# Fitting a minibinder to an arabinanase C-terminal domain-containing protein

The surface this binder covers is made of beta strands and their connecting loops. Nonpolar methionine, valine, leucine and tryptophan side chains lie among glutamines, asparagines and backbone groups available for hydrogen bonding. It belongs to an extracellular endo-alpha-(1->5)-L-arabinanase C-terminal domain-containing protein from a Gammaproteobacteria bacterium.

Target sequence: MTLKSIFKLSLISLLLSSSGIFAADNSAVLGQWTLDMSVQGNAVSVDLAITEDGNGLAGTWTGPAGTNTLSGVSFDGDSLSFSMQTQQGTMNVSFELDDNTLDGSLSTPMGDLPIVGKKSS

Starting binder, with 70 residues and three helices: SDSFDDFFNRRSRRILRRIIRRILRIANRLRGRISARQFRRIIERIIRDLRENGVDPRVIEFIKIIVDII

Folding the sequences together gives this model.
């Protein structure tokens, strides 16, 4: 294996650098968020993580009791929405994005719970 | 504070406020020290006690919803 073989491997490496899946419009929501809500006079905070993979947007919702995996994560540049499948049914979440703030609600079978989110990283 | 305030009467809101506070204190104090399964067993015991004391089933349903999201 000569210098030509080493050169061919370098060219393959260069070609692979351009093949990544990237959705530039999603960058505003990617990362970590702290979500705050009040439940019957009790302050509740959970961590929201939004990620991107080959299948689109994904994420997790993590509180002191555990982690929920998000489904149906969608962002159109202004609004972020997703669902969580729980033992009590589907919980739908929708936010309007304004700078580093999410303003929205959690929809439950028994009513809506207002949520404010702040970018944490 | 949330859209549930008109859904429950005064006694039920007092129970919810107290029980949710208790559940949050347990979750925060024991975070990283017990599993999610062990936490849910504690919650199931609390719910069983509420049910045995005749607490409104709608109050119990709300507590279950909150537990699933915290």

All structures and outcomes here are computed rather than measured, so real binding may differ. Each variant is built on and compared with the reference, the best design so far.

## Ala27Leu/Asp68Gln

Q: Is the predicted effect of Ala27Leu/Asp68Gln on affinity positive, negative, or null?

A: Essentially null, so the starting design remains the reference. In helix 1, Leu27 keeps the contact with target Pro64 and also reaches Ala65. In helix 3, Gln68 gives up aspartate's hydrogen bonds to target Thr86, Gln87 and Gln88. Added packing may offset that loss.

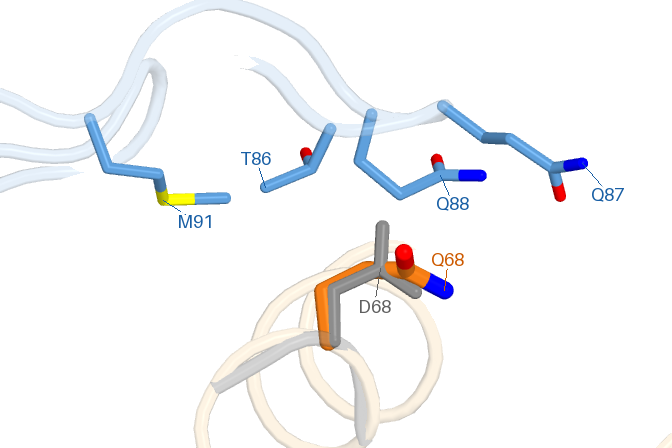
Asp68Gln beside target Thr86, Gln87 and Gln88, with the old side chain gray, the new one orange and target residues blue. The close-ups each come from a single predicted structure, whose polar contacts are dashed; the text counts only contacts that most of the models share.

## Arg21Ile/Arg58Leu/Asp68Pro/Ile70Gln

Q: Does Arg21Ile/Arg58Leu/Asp68Pro/Ile70Gln help or hurt?

A: It hurts predicted binding badly, and the variant cannot be placed reliably. The original arginines only graze the target, whereas binder Asp68 and Ile70 hydrogen-bond to it. Proline may distort the end of helix 3, though its effect is not isolated.

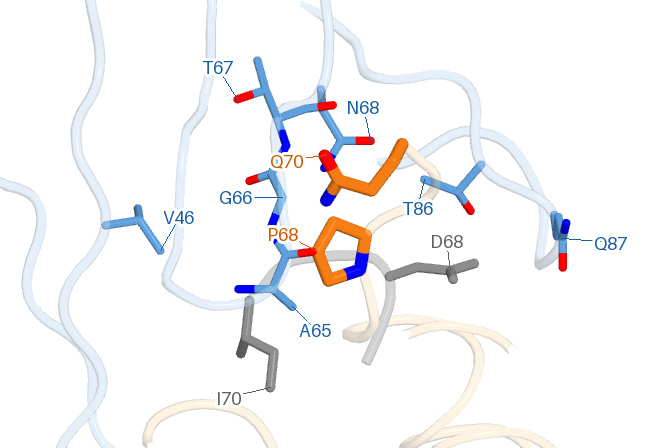
Asp68Pro/Ile70Gln laid onto the reference pose, near target Ala65, Asn68 and Thr86.

## Asp5Gln/Phe62Met

Q: Suppose someone swaps in Asp5Gln/Phe62Met. Would that be an upgrade for binding?

A: No, a predicted downgrade. Phe62 in helix 3 spans target Val39, Gln40 and Met110, while methionine reaches only Met110, perhaps for lack of a broad ring. In the binder's N-terminal loop, Gln5 also loses aspartate's hydrogen bond to target Gln40.

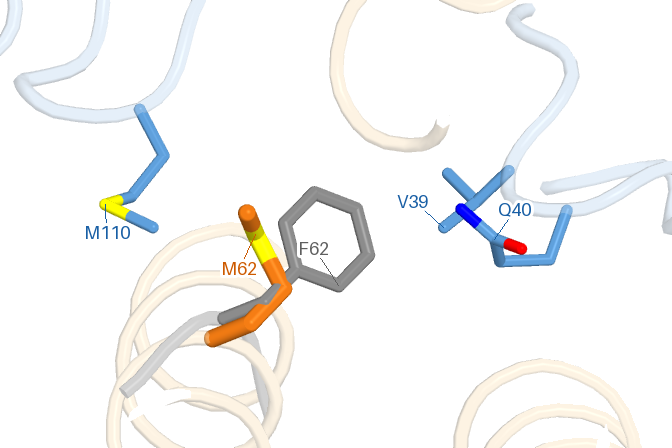
Phe62Met with target Val39, Gln40 and Met110.

## Ile65Leu/Val67Trp

Q: Is the effect of Ile65Leu/Val67Trp on modelled affinity positive, negative, or null?

A: Strongly negative, and the contacts do not explain why. In helix 3, Leu65 meets the same target residues as isoleucine (Gln88, Met91, Thr108 and Met110), and Trp67 rests against target Ala65, which valine only brushes.

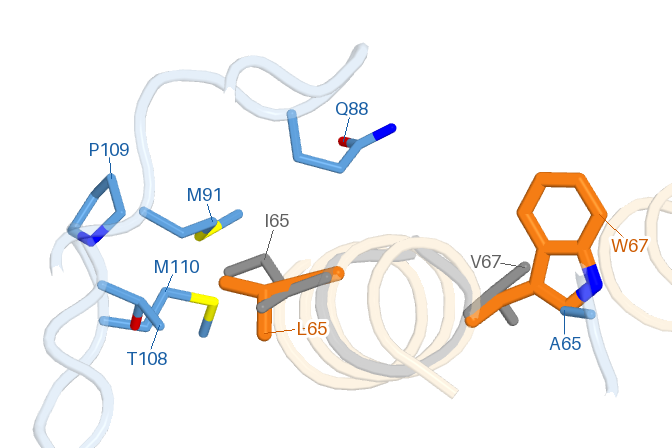
Ile65Leu/Val67Trp with target Ala65, Gln88, Met91 and Met110.

## Asp2Thr/Arg21Leu/Arg31Thr/Lys64Gln

Q: Does Asp2Thr/Arg21Leu/Arg31Thr/Lys64Gln help or hurt?

A: It is predicted to hurt. Binder Thr2 drops aspartate's hydrogen bonds to target Gln40 and pairs with the backbone of target Asp112 in place of binder Ser3. Binder Thr31 scarcely reaches target Pro64, where arginine rests. These losses may outweigh binder Leu21's closer contact with target Asn42.

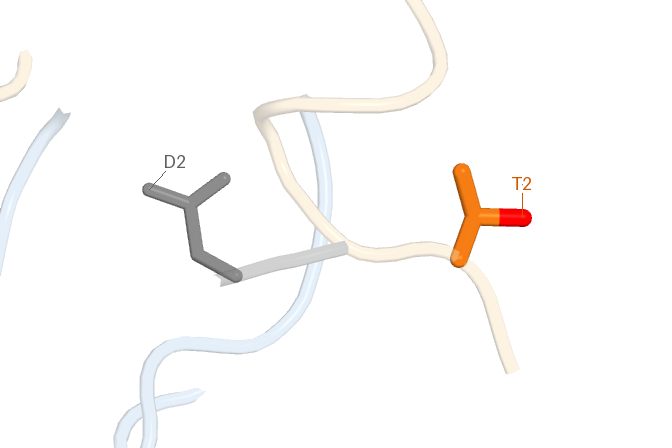
Asp2Thr, with the old binder laid onto the new pose.

## Leu16Tyr/Leu24Lys

Q: Would swapping in Leu16Tyr/Leu24Lys upgrade binding?

A: No, a large downgrade is expected. In helix 1, Tyr16 still meets target Gln40, but Lys24 leaves leucine's place against target Asn42 and Val44 to hydrogen-bond with the Ala43 backbone. A charged side chain is plausibly a poor cover for valine.

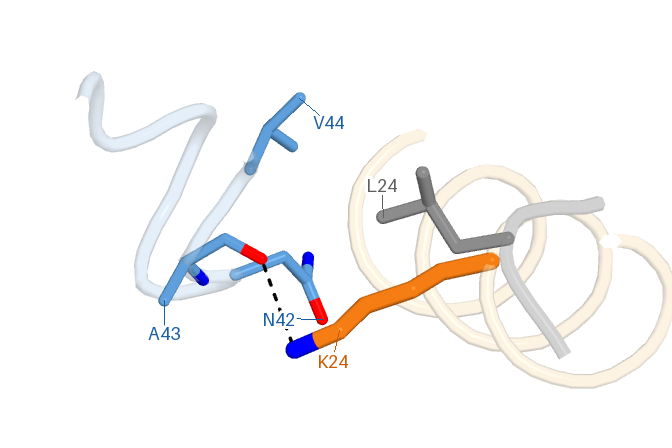
Leu24Lys with target Asn42, Ala43 and Val44.

## Arg17Ile/Ile20Val/Arg21Gln/Phe39His

Q: Is Arg17Ile/Ile20Val/Arg21Gln/Phe39His positive, negative, or null for predicted affinity?

A: Very negative. Binder position 17 loses its backbone hydrogen bond to target Asn42, and position 20 shifts from target Gln40 to Val39. In helix 2, the more polar His39 keeps little of phenylalanine's contact with target Ala65. Both helices may sit less snugly.

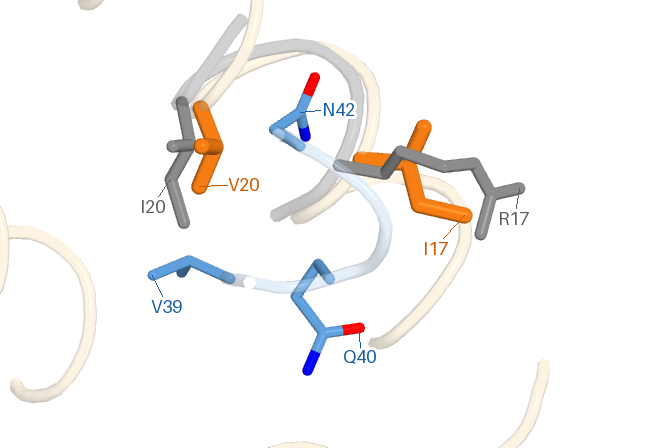
Arg17Ile/Ile20Val with target Val39, Gln40 and Asn42.

## Arg31Ala/Asp68Gly

Q: Does Arg31Ala/Asp68Gly help or hurt?

A: Neither: computed binding is about the same, and the reference stays. Binder Ala31 largely lets go of target Pro64, and binder Gly68 keeps only a backbone hydrogen bond to target Asn68. This suggests that aspartate's bonds around target Thr86 contribute less than they appear to.

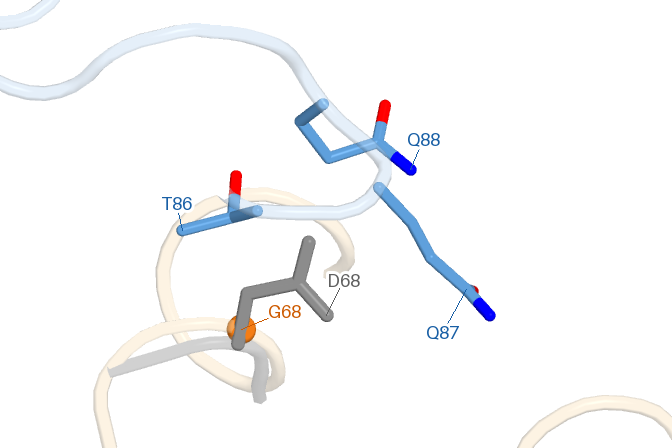
Asp68Gly with target Thr86, Gln87 and Gln88.

## Phe4Leu/Glu61Arg/Ile65Thr/Ile70Glu

Q: Suppose the binder takes on Phe4Leu/Glu61Arg/Ile65Thr/Ile70Glu. Is that an upgrade?

A: No, a steep predicted downgrade, with no trustworthy bound arrangement. In the reference, binder Phe4, Glu61 and Ile65 all lean on target Met110. Shrinking the nonpolar side chains there may undo the patch, but the charge changes could also matter.

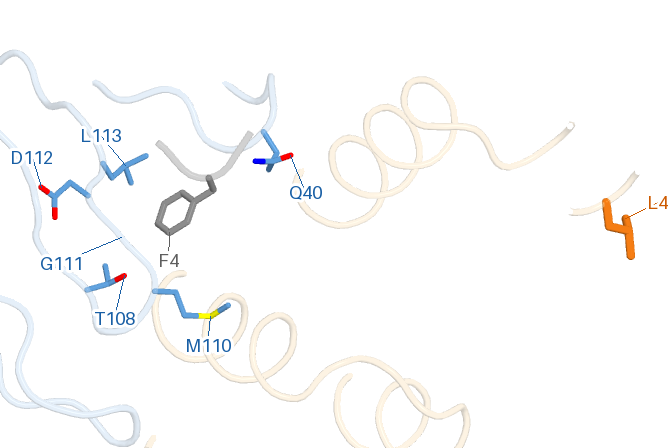
Phe4Leu laid onto the reference pose, near target Met110, Gly111, Asp112 and Leu113.

## Ser1Asp/Ile66Gln

Q: Is the expected effect of Ser1Asp/Ile66Gln on affinity positive, negative, or null?

A: Sharply negative. Binder position 1 hardly engages the target in either form. Gln66 in helix 3 keeps isoleucine's contact with target Val39 and adds Gln40, but burying an amide against valine is probably costly. Binder Ile20 also loses target Asn42.

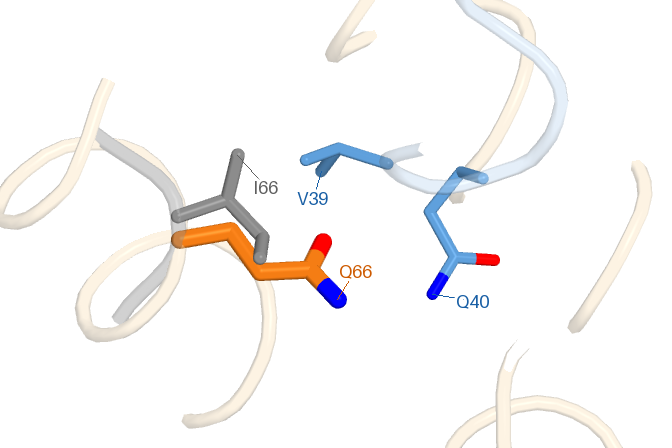
Ile66Gln with target Val39 and Gln40.

## Asp68Leu/Ile70Tyr

Q: Does Asp68Leu/Ile70Tyr help or hurt?

A: It hurts modelled binding severely. Binder Leu68 sheds aspartate's side-chain hydrogen bonds, while the terminal Tyr70 adds packing against target Val44 and Pro64. The binder's N-terminal loop loses contacts with target Gln40, Asp112 and Leu113, so the added bulk may shift the whole binder.

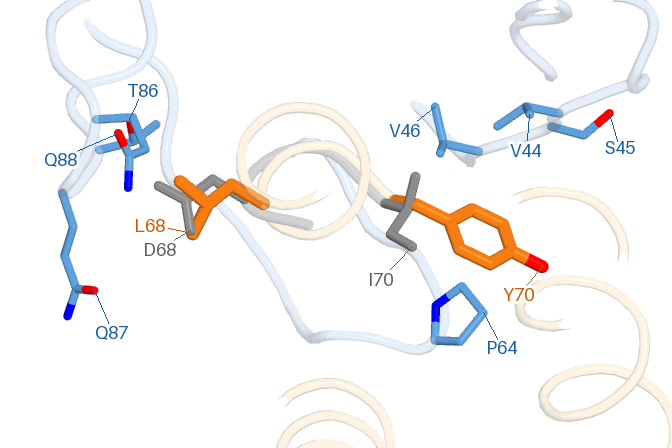
Asp68Leu/Ile70Tyr with target Val44, Pro64, Thr86 and Gln88.

## Phe39Leu/Ile70Asn

Q: Would Phe39Leu/Ile70Asn be an upgrade for binding?

A: No, the prediction is a major downgrade. Binder Leu39 still touches target Ala65, and binder Asn70 keeps the backbone bond to that residue while adding one to target Gly63. These local contacts do not account for the drop, but the binder's N-terminal loop again loses some of its hold.

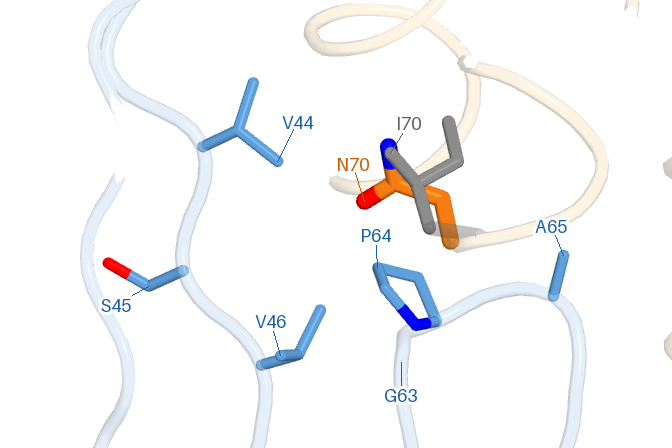
Ile70Asn with target Val44, Gly63, Pro64 and Ala65.

## Ser1Leu/Phe4Leu/Leu24Val/Val67Pro

Q: Is the effect of Ser1Leu/Phe4Leu/Leu24Val/Val67Pro on computed affinity positive, negative, or null?

A: Negative. Binder Leu4 moves to target Gln40, while Leu1 takes phenylalanine's place against target Met110 and Leu113. The shorter binder Val24 loses target Val44, and Pro67 may strain helix 3. Any of these could contribute.

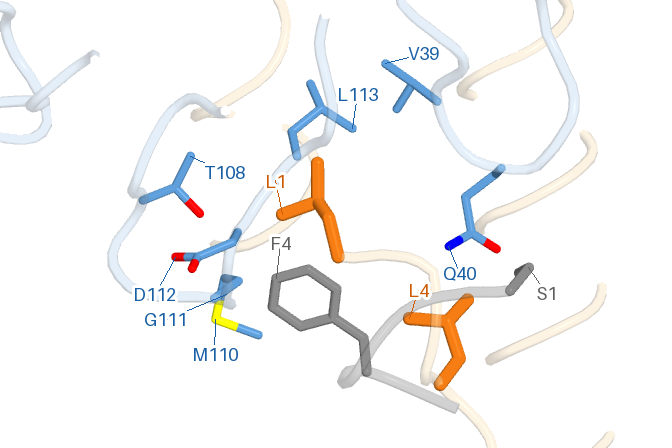
Ser1Leu/Phe4Leu near target Gln40, Met110 and Leu113, with the old binder laid onto the new pose.

## Asp2Pro/Arg31Lys/Asp68Ala/Ile69Pro

Q: Does Asp2Pro/Arg31Lys/Asp68Ala/Ile69Pro help or hurt?

A: It is expected to hurt greatly. Binder Pro2 finds no lasting contact, Lys31 only skims target Pro64, and binder Ala68 loses the backbone bond to target Asn68. Binder Pro69 retains isoleucine's contacts with target Trp61 and Leu106, but lacking an amide hydrogen, it may disturb the last turn of helix 3.

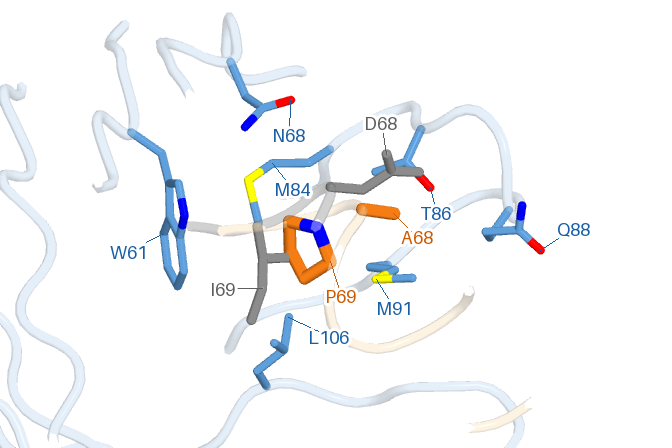
Asp68Ala/Ile69Pro with target Trp61, Asn68, Thr86 and Leu106.

## Ser3Asn/Asp5Asn/Phe7Leu/Lys64Arg

Q: Suppose someone introduces Ser3Asn/Asp5Asn/Phe7Leu/Lys64Arg. Would that be an upgrade?

A: Yes, a predicted upgrade, and this variant replaces the starting design as the reference. The contacts offer no clear reason. Binder Asn5, Leu7 and Arg64 keep their predecessors' target partners (Gln40, Met110 and Gln88, respectively), while Asn3 loses serine's hydrogen bonds to target Asp112.

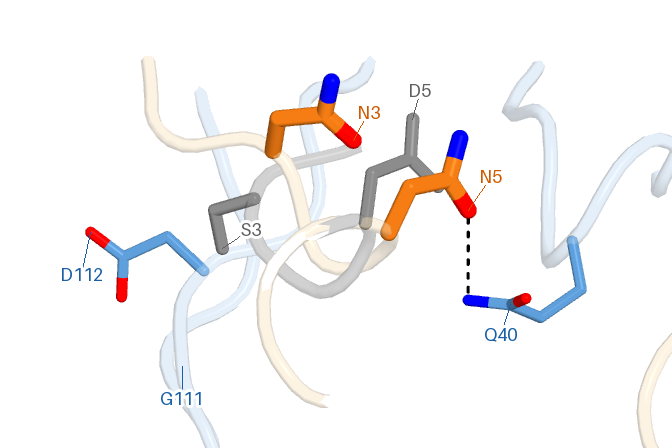
Ser3Asn/Asp5Asn with target Gln40, Gly111 and Asp112.

## Asp2Pro/Phe4Ile

Q: Is the predicted effect of Asp2Pro/Phe4Ile on affinity positive, negative, or null?

A: Positive, and both substitutions are kept. In the reference, binder Asp2 only grazes target Asp112 and Pro114. Now Pro2 and Ile4 both pair with the target's Asp112 backbone, and Ile4 preserves phenylalanine's packing from target Met110 to Leu113. Binder Asn5 gains hydrogen bonds to target Ser38 and Gln40. A rigid proline and a beta-branched isoleucine may together favor an extended loop that fits the target's strand.

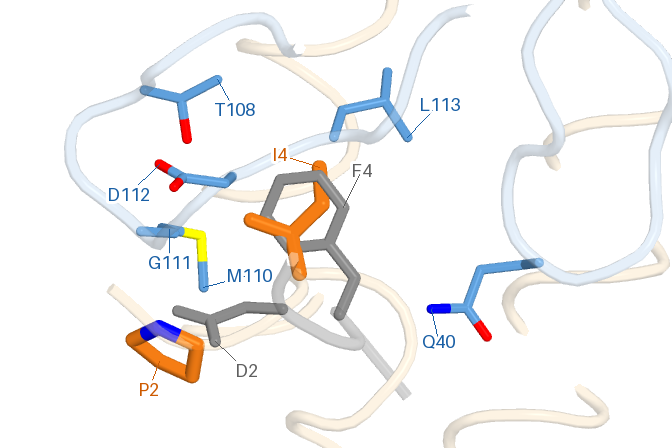
Asp2Pro/Phe4Ile with target Gln40, Met110, Asp112 and Leu113.

## What this target wants from a binder

The best design by predicted binding carries Asp2Pro/Ser3Asn/Phe4Ile/Asp5Asn/Phe7Leu/Lys64Arg.

Its sequence: SPNINDLFNRRSRRILRRIIRRILRIANRLRGRISARQFRRIIERIIRDLRENGVDPRVIEFIRIIVDII

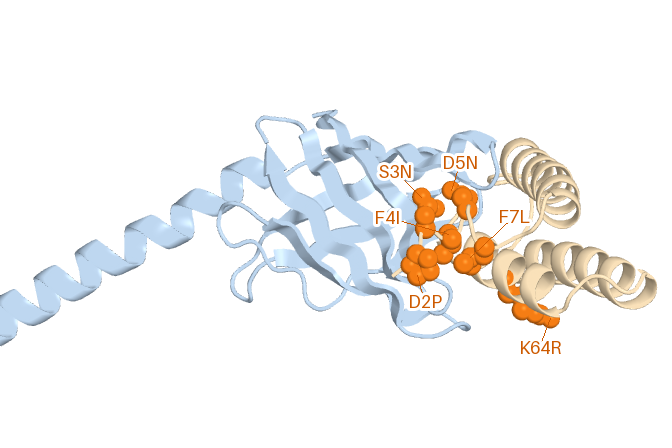
The whole final complex, with the target pale blue, the binder pale orange and side chains that differ from the start as orange spheres.

No substitution is tested alone, so each preference is an inference. The predictions favor an N-terminal loop that pairs with the backbone of target Asp112, here through Pro2 and Ile4. They also favor nonpolar side chains at binder positions 4 and 7 against target Met110, and a short polar one at 5 to hydrogen-bond with target Gln40.

Along the helices, the favored design keeps its nonpolar face: binder Ile20, Phe62 and Ile66 on target Val39, binder Leu24 on target Val44, binder Ile65 by target Met91 and Met110, and binder Ile69 by target Trp61 and Leu106. Binder positions 31 and 68 appear more forgiving, accepting alanine and glycine together.

The predictions argue against polar replacements at binder positions 24 and 66, proline near the end of helix 3, and replacing Ile65 or Ile70. Extra contacts at one end of the binder seem to be worth little when the other end loses its hold.